# Minibinder designs against D,D-heptose 1,7-bisphosphate phosphatase

The target was D,D-heptose 1,7-bisphosphate phosphatase from Eubacteriales.

Target sequence: MKVVFLDRDGTIIEDYPDEKWGEVKTPVFLNGAIHTLKRLRESNYEIIILTNQYIINQGIISLEQYYEFTRRLVNILLDNDIVLKDIFFCPHTKEEGCKCYKPKPGLFEQATLKYPNIDLDESLLVGDSFCDIELGNRVGIKTYGINIKSDQFEYIEIESLQKLTDLLDLKEINIK

Starting binder sequence: MEDDFLKWFAKMFRDDVKKLENEEEYEKLYDEMKHMLRLFRPDKSEEEIEELAEEVGKDLREIFEERIKKQ

Co-folded model of the target and the binder:
Amino acid sequence: MKVVFLDRDGTIIEDYPDEKWGEVKTPVFLNGAIHTLKRLRESNYEIIILTNQYIINQGIISLEQYYEFTRRLVNILLDNDIVLKDIFFCPHTKEEGCKCYKPKPGLFEQATLKYPNIDLDESLLVGDSFCDIELGNRVGIKTYGINIKSDQFEYIEIESLQKLTDLLDLKEINIK
Amino acid sequence: MEDDFLKWFAKMFRDDVKKLENEEEYEKLYDEMKHMLRLFRPDKSEEEIEELAEEVGKDLREIFEERIKKQ
Repeated sequence: MKVVFLDRDGTIIEDYPDEKWGEVKTPVFLNGAIHTLKRLRESNYEIIILTNQYIINQGIISLEQYYEFTRRLVNILLDNDIVLKDIFFCPHTKEEGCKCYKPKPGLFEQATLKYPNIDLDESLLVGDSFCDIELGNRVGIKTYGINIKSDQFEYIEIESLQKLTDLLDLKEINIK
Repeated sequence: MEDDFLKWFAKMFRDDVKKLENEEEYEKLYDEMKHMLRLFRPDKSEEEIEELAEEVGKDLREIFEERIKKQ
């Protein structure tokens, strides 16, 4: 199966300063994100979210608040006929020394272990943070960075998730 | 423990089940619950998810059946 690995905050939905997350009850989808996710599903991409959620173990939000927010996000996607394949999240702070805090590959490895039929050559990773670009390079997957400037890593810079629809349209034309 | 997680997880859906009016709405909620369980527990196999969903579903079904009897 081919997969789009996505960061959540700043990629699919609006991001906020850490201290504001306790007040955010409902996800606000970025412009064009829902449309792009629909197009990815129509093109037979499975969608997997890989997200750092260190504010959980910092105590800014509880695990229950994370799950309630996640349920709202998932229900909005389902109302738009978008079914996520999976969500892998890291609740740890950097100081805890886990293996899953991006750019460490633990979240990606959990996904590939659970889904051994992922075709990495046909898959891609998109994020808006340096940790996402570095993760993509570490694991050897085609990587897109949203409004990121880096000379250390190989990636394709795009201005929004919606840019992927242009790439999907070109593939359809070239196929026939 | 697994039981503590499932009790907490089932609570997330209890108020929604109390609002349901028919079997079709219950089946839709059950499918959404199972999908959510899968996403909350990426550490579980599909077989384990089916077992956990059946366990949560017993609690939700009981609440739904009692809800409908009052109508």

All structures and outcomes here were computed, with each swap's effect inferred from predictions rather than measured.

## 1. Methionine 12 to tryptophan

With methionine 12 swapped to tryptophan, the binder's predicted affinity fell below that of the parent sequence, at this point the starting binder. Met12, in the first helix, had packed against the target's Tyr67, Glu68 and Arg71, and its backbone had hydrogen-bonded to Arg71. The variant could not be placed reliably on the target, perhaps because a rigid indole did not fit where a flexible chain had. The swap was dropped.

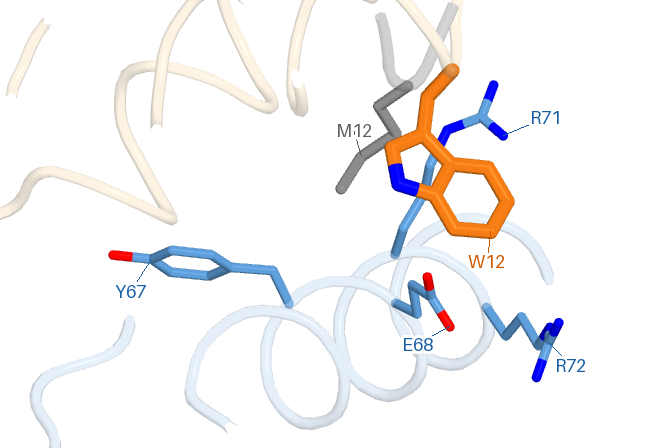
Methionine 12 to tryptophan beside the target's Tyr67, Glu68, Arg71 and Arg72, with the old side chain gray, the new one orange and target residues blue. Throughout, dashed lines are the polar contacts of just the one model drawn; the discussion ignores those that don't recur across predictions.

## 2. Leucine 39 to tyrosine and phenylalanine 40 to methionine

Set against the parent sequence, the variant with leucine 39 to tyrosine and phenylalanine 40 to methionine was predicted to bind more weakly. In the binder's second helix, Leu39 had rested on the target's Val74, Asp86 and Ile87, and Phe40 on its Tyr67 and Thr70. No dependable binding pose emerged. Tyrosine may have been too bulky for the leucine site, but the effects could not be separated, and neither swap was kept.

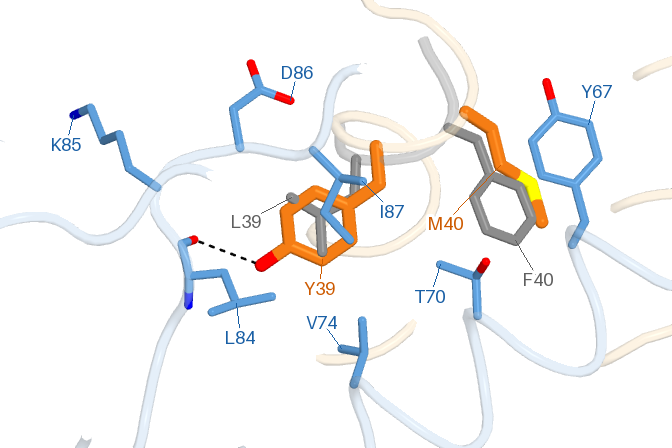
Leucine 39 to tyrosine and phenylalanine 40 to methionine, with the target's Tyr67, Thr70, Val74 and Leu84 to Ile87.

## 3. Phenylalanine 40 to aspartate

Swapping phenylalanine 40 to aspartate made predicted binding much weaker. The binder lost the ring that had lain against the target's Tyr67 and Thr70, and its position became uncertain. A short, charged side chain probably covered this patch poorly and was costly to remove from water. Phe40 stayed.

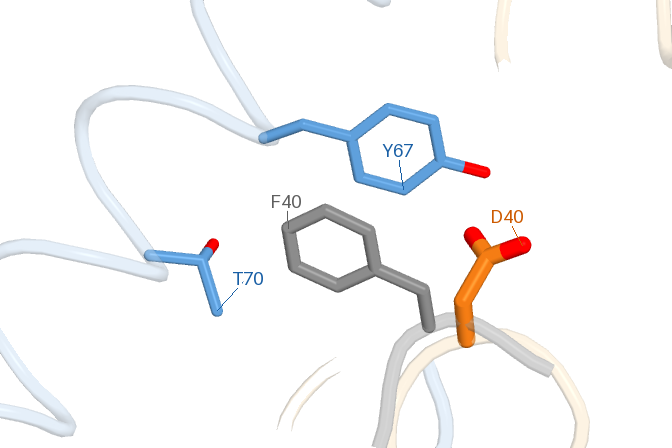
Phenylalanine 40 to aspartate, overlaid on the earlier design's pose, near the target's Tyr67 and Thr70.

## 4. Arginine 67 to tyrosine

The arginine 67 to tyrosine variant was expected to bind less avidly than the parent sequence. The binder's Arg67, in its third helix, had made no consistent contact with the target, yet the variant had no trustworthy pose. The contacts did not explain this result, and the swap was discarded.

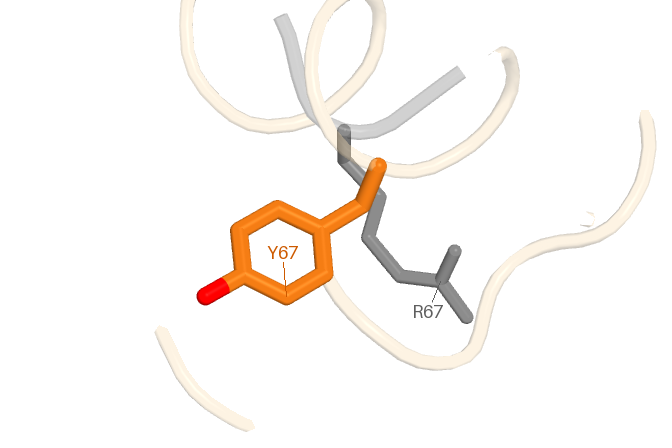
Arginine 67 to tyrosine, with no target residue near enough to draw.

## 5. Glutamate 21 to lysine and glutamate 32 to arginine

When the binder carried glutamate 21 to lysine and glutamate 32 to arginine, its predicted affinity rose. Position 21, in a loop, had no regular target contact with either side chain. Glu32, in the second helix, had only grazed the target's Asn75 and Leu78, whereas Arg32 packed on Leu78 and formed a salt bridge with Asp79.

Arginine plausibly suited this spot because its long stem could lie along a leucine while its positive tip met a carboxylate that glutamate would repel. Neither swap was tested alone, however, so the gain belonged to the pair. This design became the parent sequence.

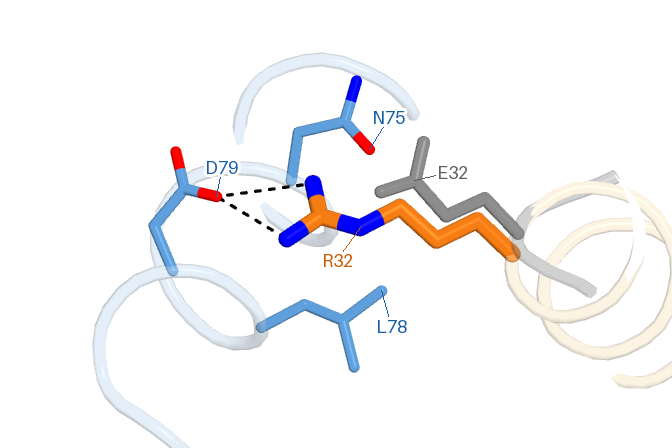
Glutamate 32 to arginine, with the target's Asn75, Leu78 and Asp79.

## 6. Phenylalanine 40 to tryptophan and arginine 41 to glutamate

Compared with the new parent sequence, the variant with phenylalanine 40 to tryptophan and arginine 41 to glutamate bound far more weakly in the prediction. Trp40 touched the target's Tyr67, Thr70 and Arg71, as Phe40 did in the parent. In the following loop, Glu41 lost Arg41's faint contact with the target's Lys114. The binder's Met12 gained packing on Glu68, while its Trp8 lost a hydrogen bond to Glu64.

Crowding by the larger ring, the charge reversal, or both could have been responsible. Both swaps were dropped.

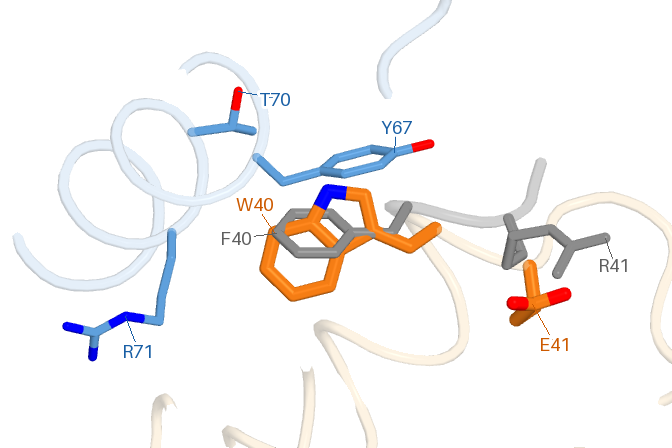
Phenylalanine 40 to tryptophan and arginine 41 to glutamate, with the target's Tyr67, Thr70 and Arg71.

## 7. Aspartate 16 to tyrosine and proline 42 to methionine

Together, aspartate 16 to tyrosine and proline 42 to methionine weakened predicted binding sharply. Asp16, in the binder's first helix, had formed a salt bridge with the target's Arg71, but Tyr16 found no lasting partner. Met12's backbone hydrogen bond to Arg71 also disappeared.

In the loop, Pro42 had packed on the target's Phe88 and made a backbone hydrogen bond to Lys114. Met42 reached Phe88 and Phe89 but lacked that bond. The lost polar contacts or a loop loosened by removing proline may have mattered, and neither swap was retained.

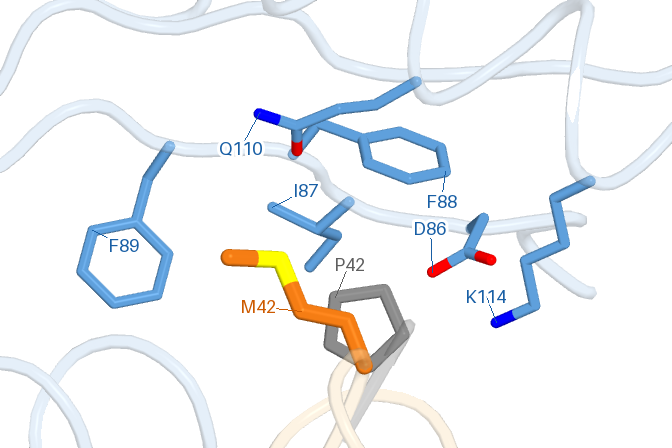
Proline 42 to methionine, with the target's Asp86 to Phe89, Gln110 and Lys114.

## 8. Tryptophan 8 to histidine

The tryptophan 8 to histidine variant was predicted to bind about as well as the parent sequence. Like tryptophan, histidine offers a ring nitrogen for hydrogen bonding, and this first-helix residue still bonded to and packed on the target's Glu64. The smaller ring no longer reached the target's Tyr67, but the binder's Met12 now did, while losing its backbone bond to Arg71. These changes may have balanced out, and Trp8 was retained.

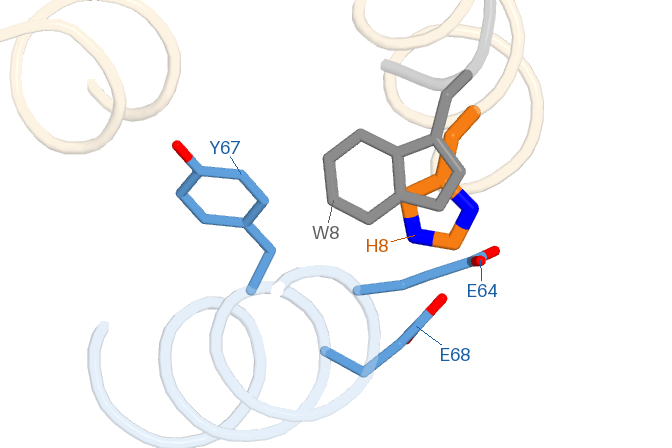
Tryptophan 8 to histidine, with the target's Glu64, Tyr67 and Glu68.

## 9. Phenylalanine 40 to leucine

With phenylalanine 40 swapped to leucine, predicted affinity rose substantially. Leu40 kept the packing on the target's Tyr67 and Thr70 but no longer touched Arg71. Elsewhere, the binder's Trp8 gained packing on Glu68, Arg32 a hydrogen bond to Asn75, and Pro42 packing on Ile87. The Trp8 bond to Glu64, the Met12 backbone bond to Arg71 and the Asp16 salt bridge were all lost, so none seemed indispensable.

A compact, branched hydrophobic side chain probably let the binder settle differently against the target. That reading fitted the poor result with charged aspartate and, less directly, the paired designs containing bulky tryptophan or unbranched methionine. Leu40 joined the parent sequence.

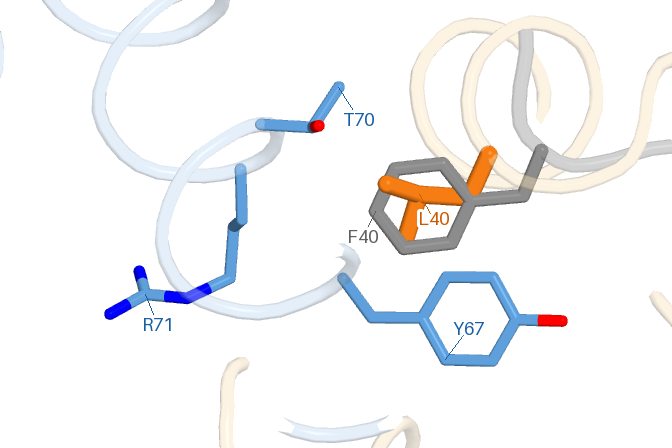
Phenylalanine 40 to leucine, with the target's Tyr67, Thr70 and Arg71.

## 10. Phenylalanine 5 to leucine and arginine 41 to glutamine

Next to the updated parent sequence, the variant with phenylalanine 5 to leucine and arginine 41 to glutamine was a much weaker predicted binder. Phe5, in the first helix, and Arg41, in the loop, had both packed on the target's Tyr67. Leu5 still did so, while Gln41 hydrogen-bonded to it instead. The binder's Arg32 lost its bond to Asn75. Smaller side chains may have enclosed the tyrosine less well, and the pair was dropped.

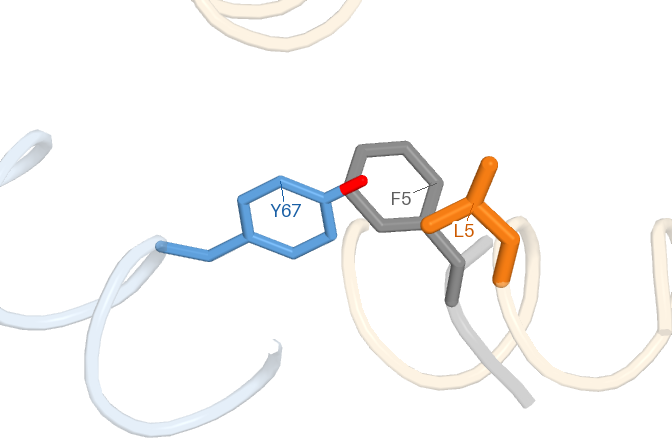
Phenylalanine 5 to leucine beside the target's Tyr67.

## 11. Phenylalanine 5 to leucine and lysine 44 to arginine

Combining phenylalanine 5 to leucine with lysine 44 to arginine made computed binding far weaker. Leu5 again touched the target's Tyr67, and loop position 44 only brushed its Lys114 with either side chain, so the contacts offered little explanation. Because designs 10 and 11 shared Leu5, the loss of the aromatic ring was the natural suspect, although that swap was never isolated. The parent sequence stood.

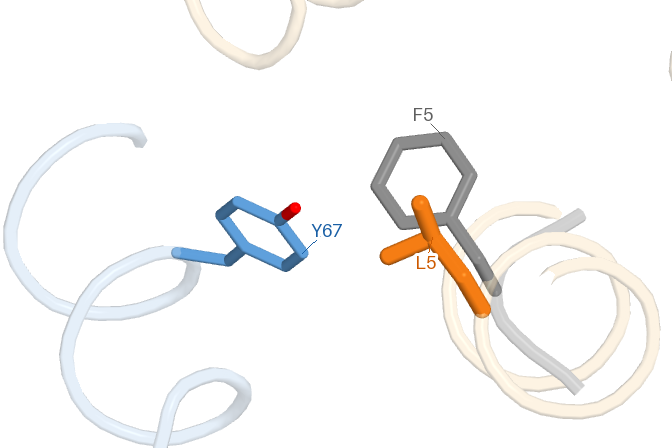
Phenylalanine 5 to leucine in the design also carrying Arg44, beside the target's Tyr67.

## 12. Arginine 38 to histidine

The arginine 38 to histidine variant was expected to bind more avidly than the parent sequence. Arg38, in the second helix, had made only marginal contact with the target's Asp86. His38 hydrogen-bonded to the backbone of the target's Lys85, and the binder's His35 gained packing on Val83. The shorter, less flexible side chain probably held a hydrogen-bonding group at a suitable distance from this target loop. His38 was carried forward.

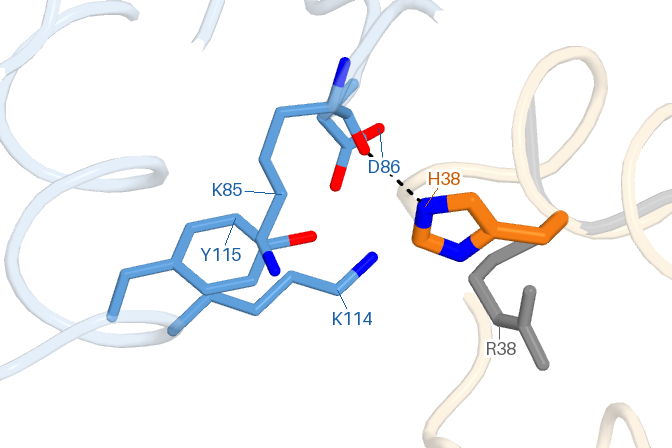
Arginine 38 to histidine, with the target's Lys85, Asp86, Lys114 and Tyr115.

## 13. Phenylalanine 13 to threonine and glutamate 46 to aspartate

When the binder carried phenylalanine 13 to threonine and glutamate 46 to aspartate, its predicted affinity held roughly steady. These positions, in the first and third helices respectively, had no persistent target contact before or after. Phe13 had packed on the target's Arg71 in the starting complex, but no longer did in this parent sequence. Neither swap was adopted.

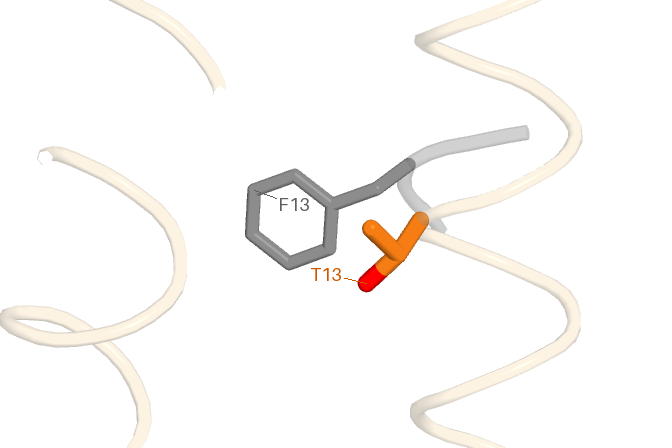
Phenylalanine 13 to threonine, with no target residue within drawing range.

## 14. Phenylalanine 13 to threonine

The variant with only phenylalanine 13 to threonine and the parent sequence were predicted to bind about equally. Neither side chain engaged the target consistently. Read alongside design 13, this suggested that the swap at binder position 46 had also done little. Phe13 remained.

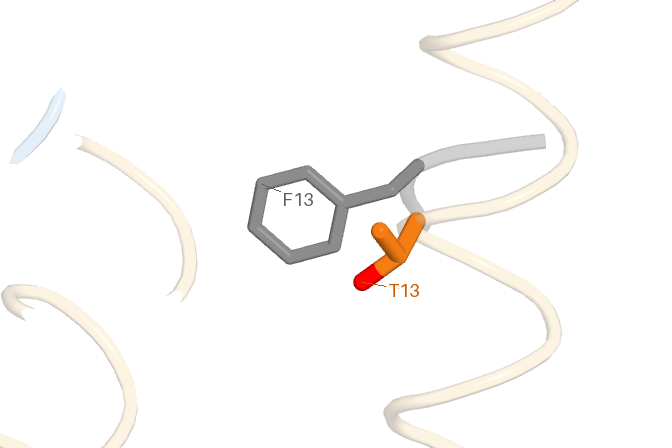
Phenylalanine 13 to threonine as a single swap, with no target residue close enough to show.

## 15. Aspartate 15 to glutamate

Swapping aspartate 15 to glutamate made no appreciable difference to predicted binding. The swap preserved the charge at a first-helix position that had no stable target contact in either form, which probably explained the result. It was not kept.

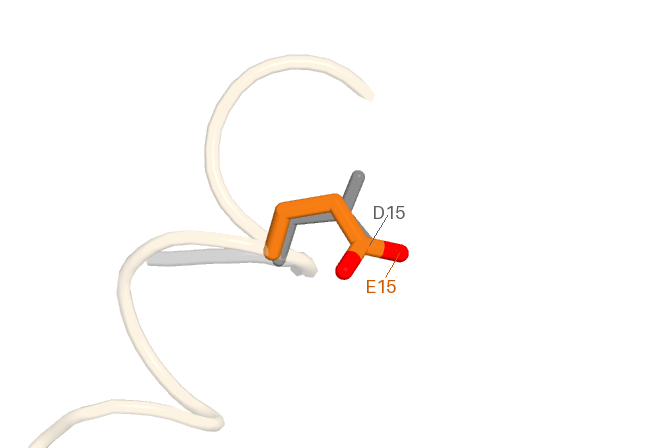
Aspartate 15 to glutamate, with no target residue near enough to appear.

## What the predictions favored

Design 12 was the best overall, carrying Lys21, Arg32, His38 and Leu40. Its modelled interface was confident, and it was predicted to bind far better than the starting binder.

Final binder sequence: MEDDFLKWFAKMFRDDVKKLKNEEEYEKLYDRMKHMLHLLRPDKSEEEIEELAEEVGKDLREIFEERIKKQ

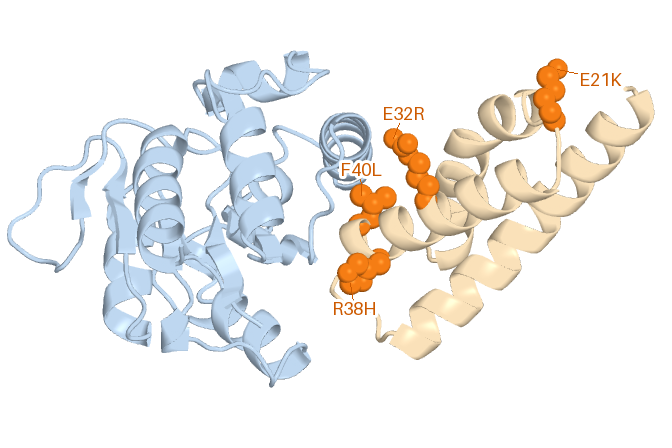
The final complex, with the target pale blue, the binder pale orange and side chains that differ from the start as orange spheres.

The predictions favored close, mostly hydrophobic packing along the target helix running through Tyr67 and Leu78. The binder's Phe5, Trp8, Leu40 and Arg41 surrounded Tyr67, with leucine clearly preferred at position 40 and histidine tolerated at position 8 in an earlier parent. Flexible Met12 and Met36 lay against the target's Arg71. Leu39 bridged the target's Val74 and its Leu84, Asp86 and Ile87, while Pro42 covered the strand from Ile87 to Phe89.

Polar contacts complemented this packing. The favored binder had a long, positive side chain at position 32, reaching the target's Asn75 and Asp79, and a compact hydrogen-bonding one at position 38, meeting the Lys85 backbone. Its His35 rested on the target's Leu78 and Val83.

The predictions argued against tryptophan at binder position 12, aspartate at 40 and, for unclear reasons, tyrosine at 67. On the weaker evidence of paired swaps, they also discouraged larger rings at 39 or 40 and the replacement of Phe5, Arg41 or Pro42.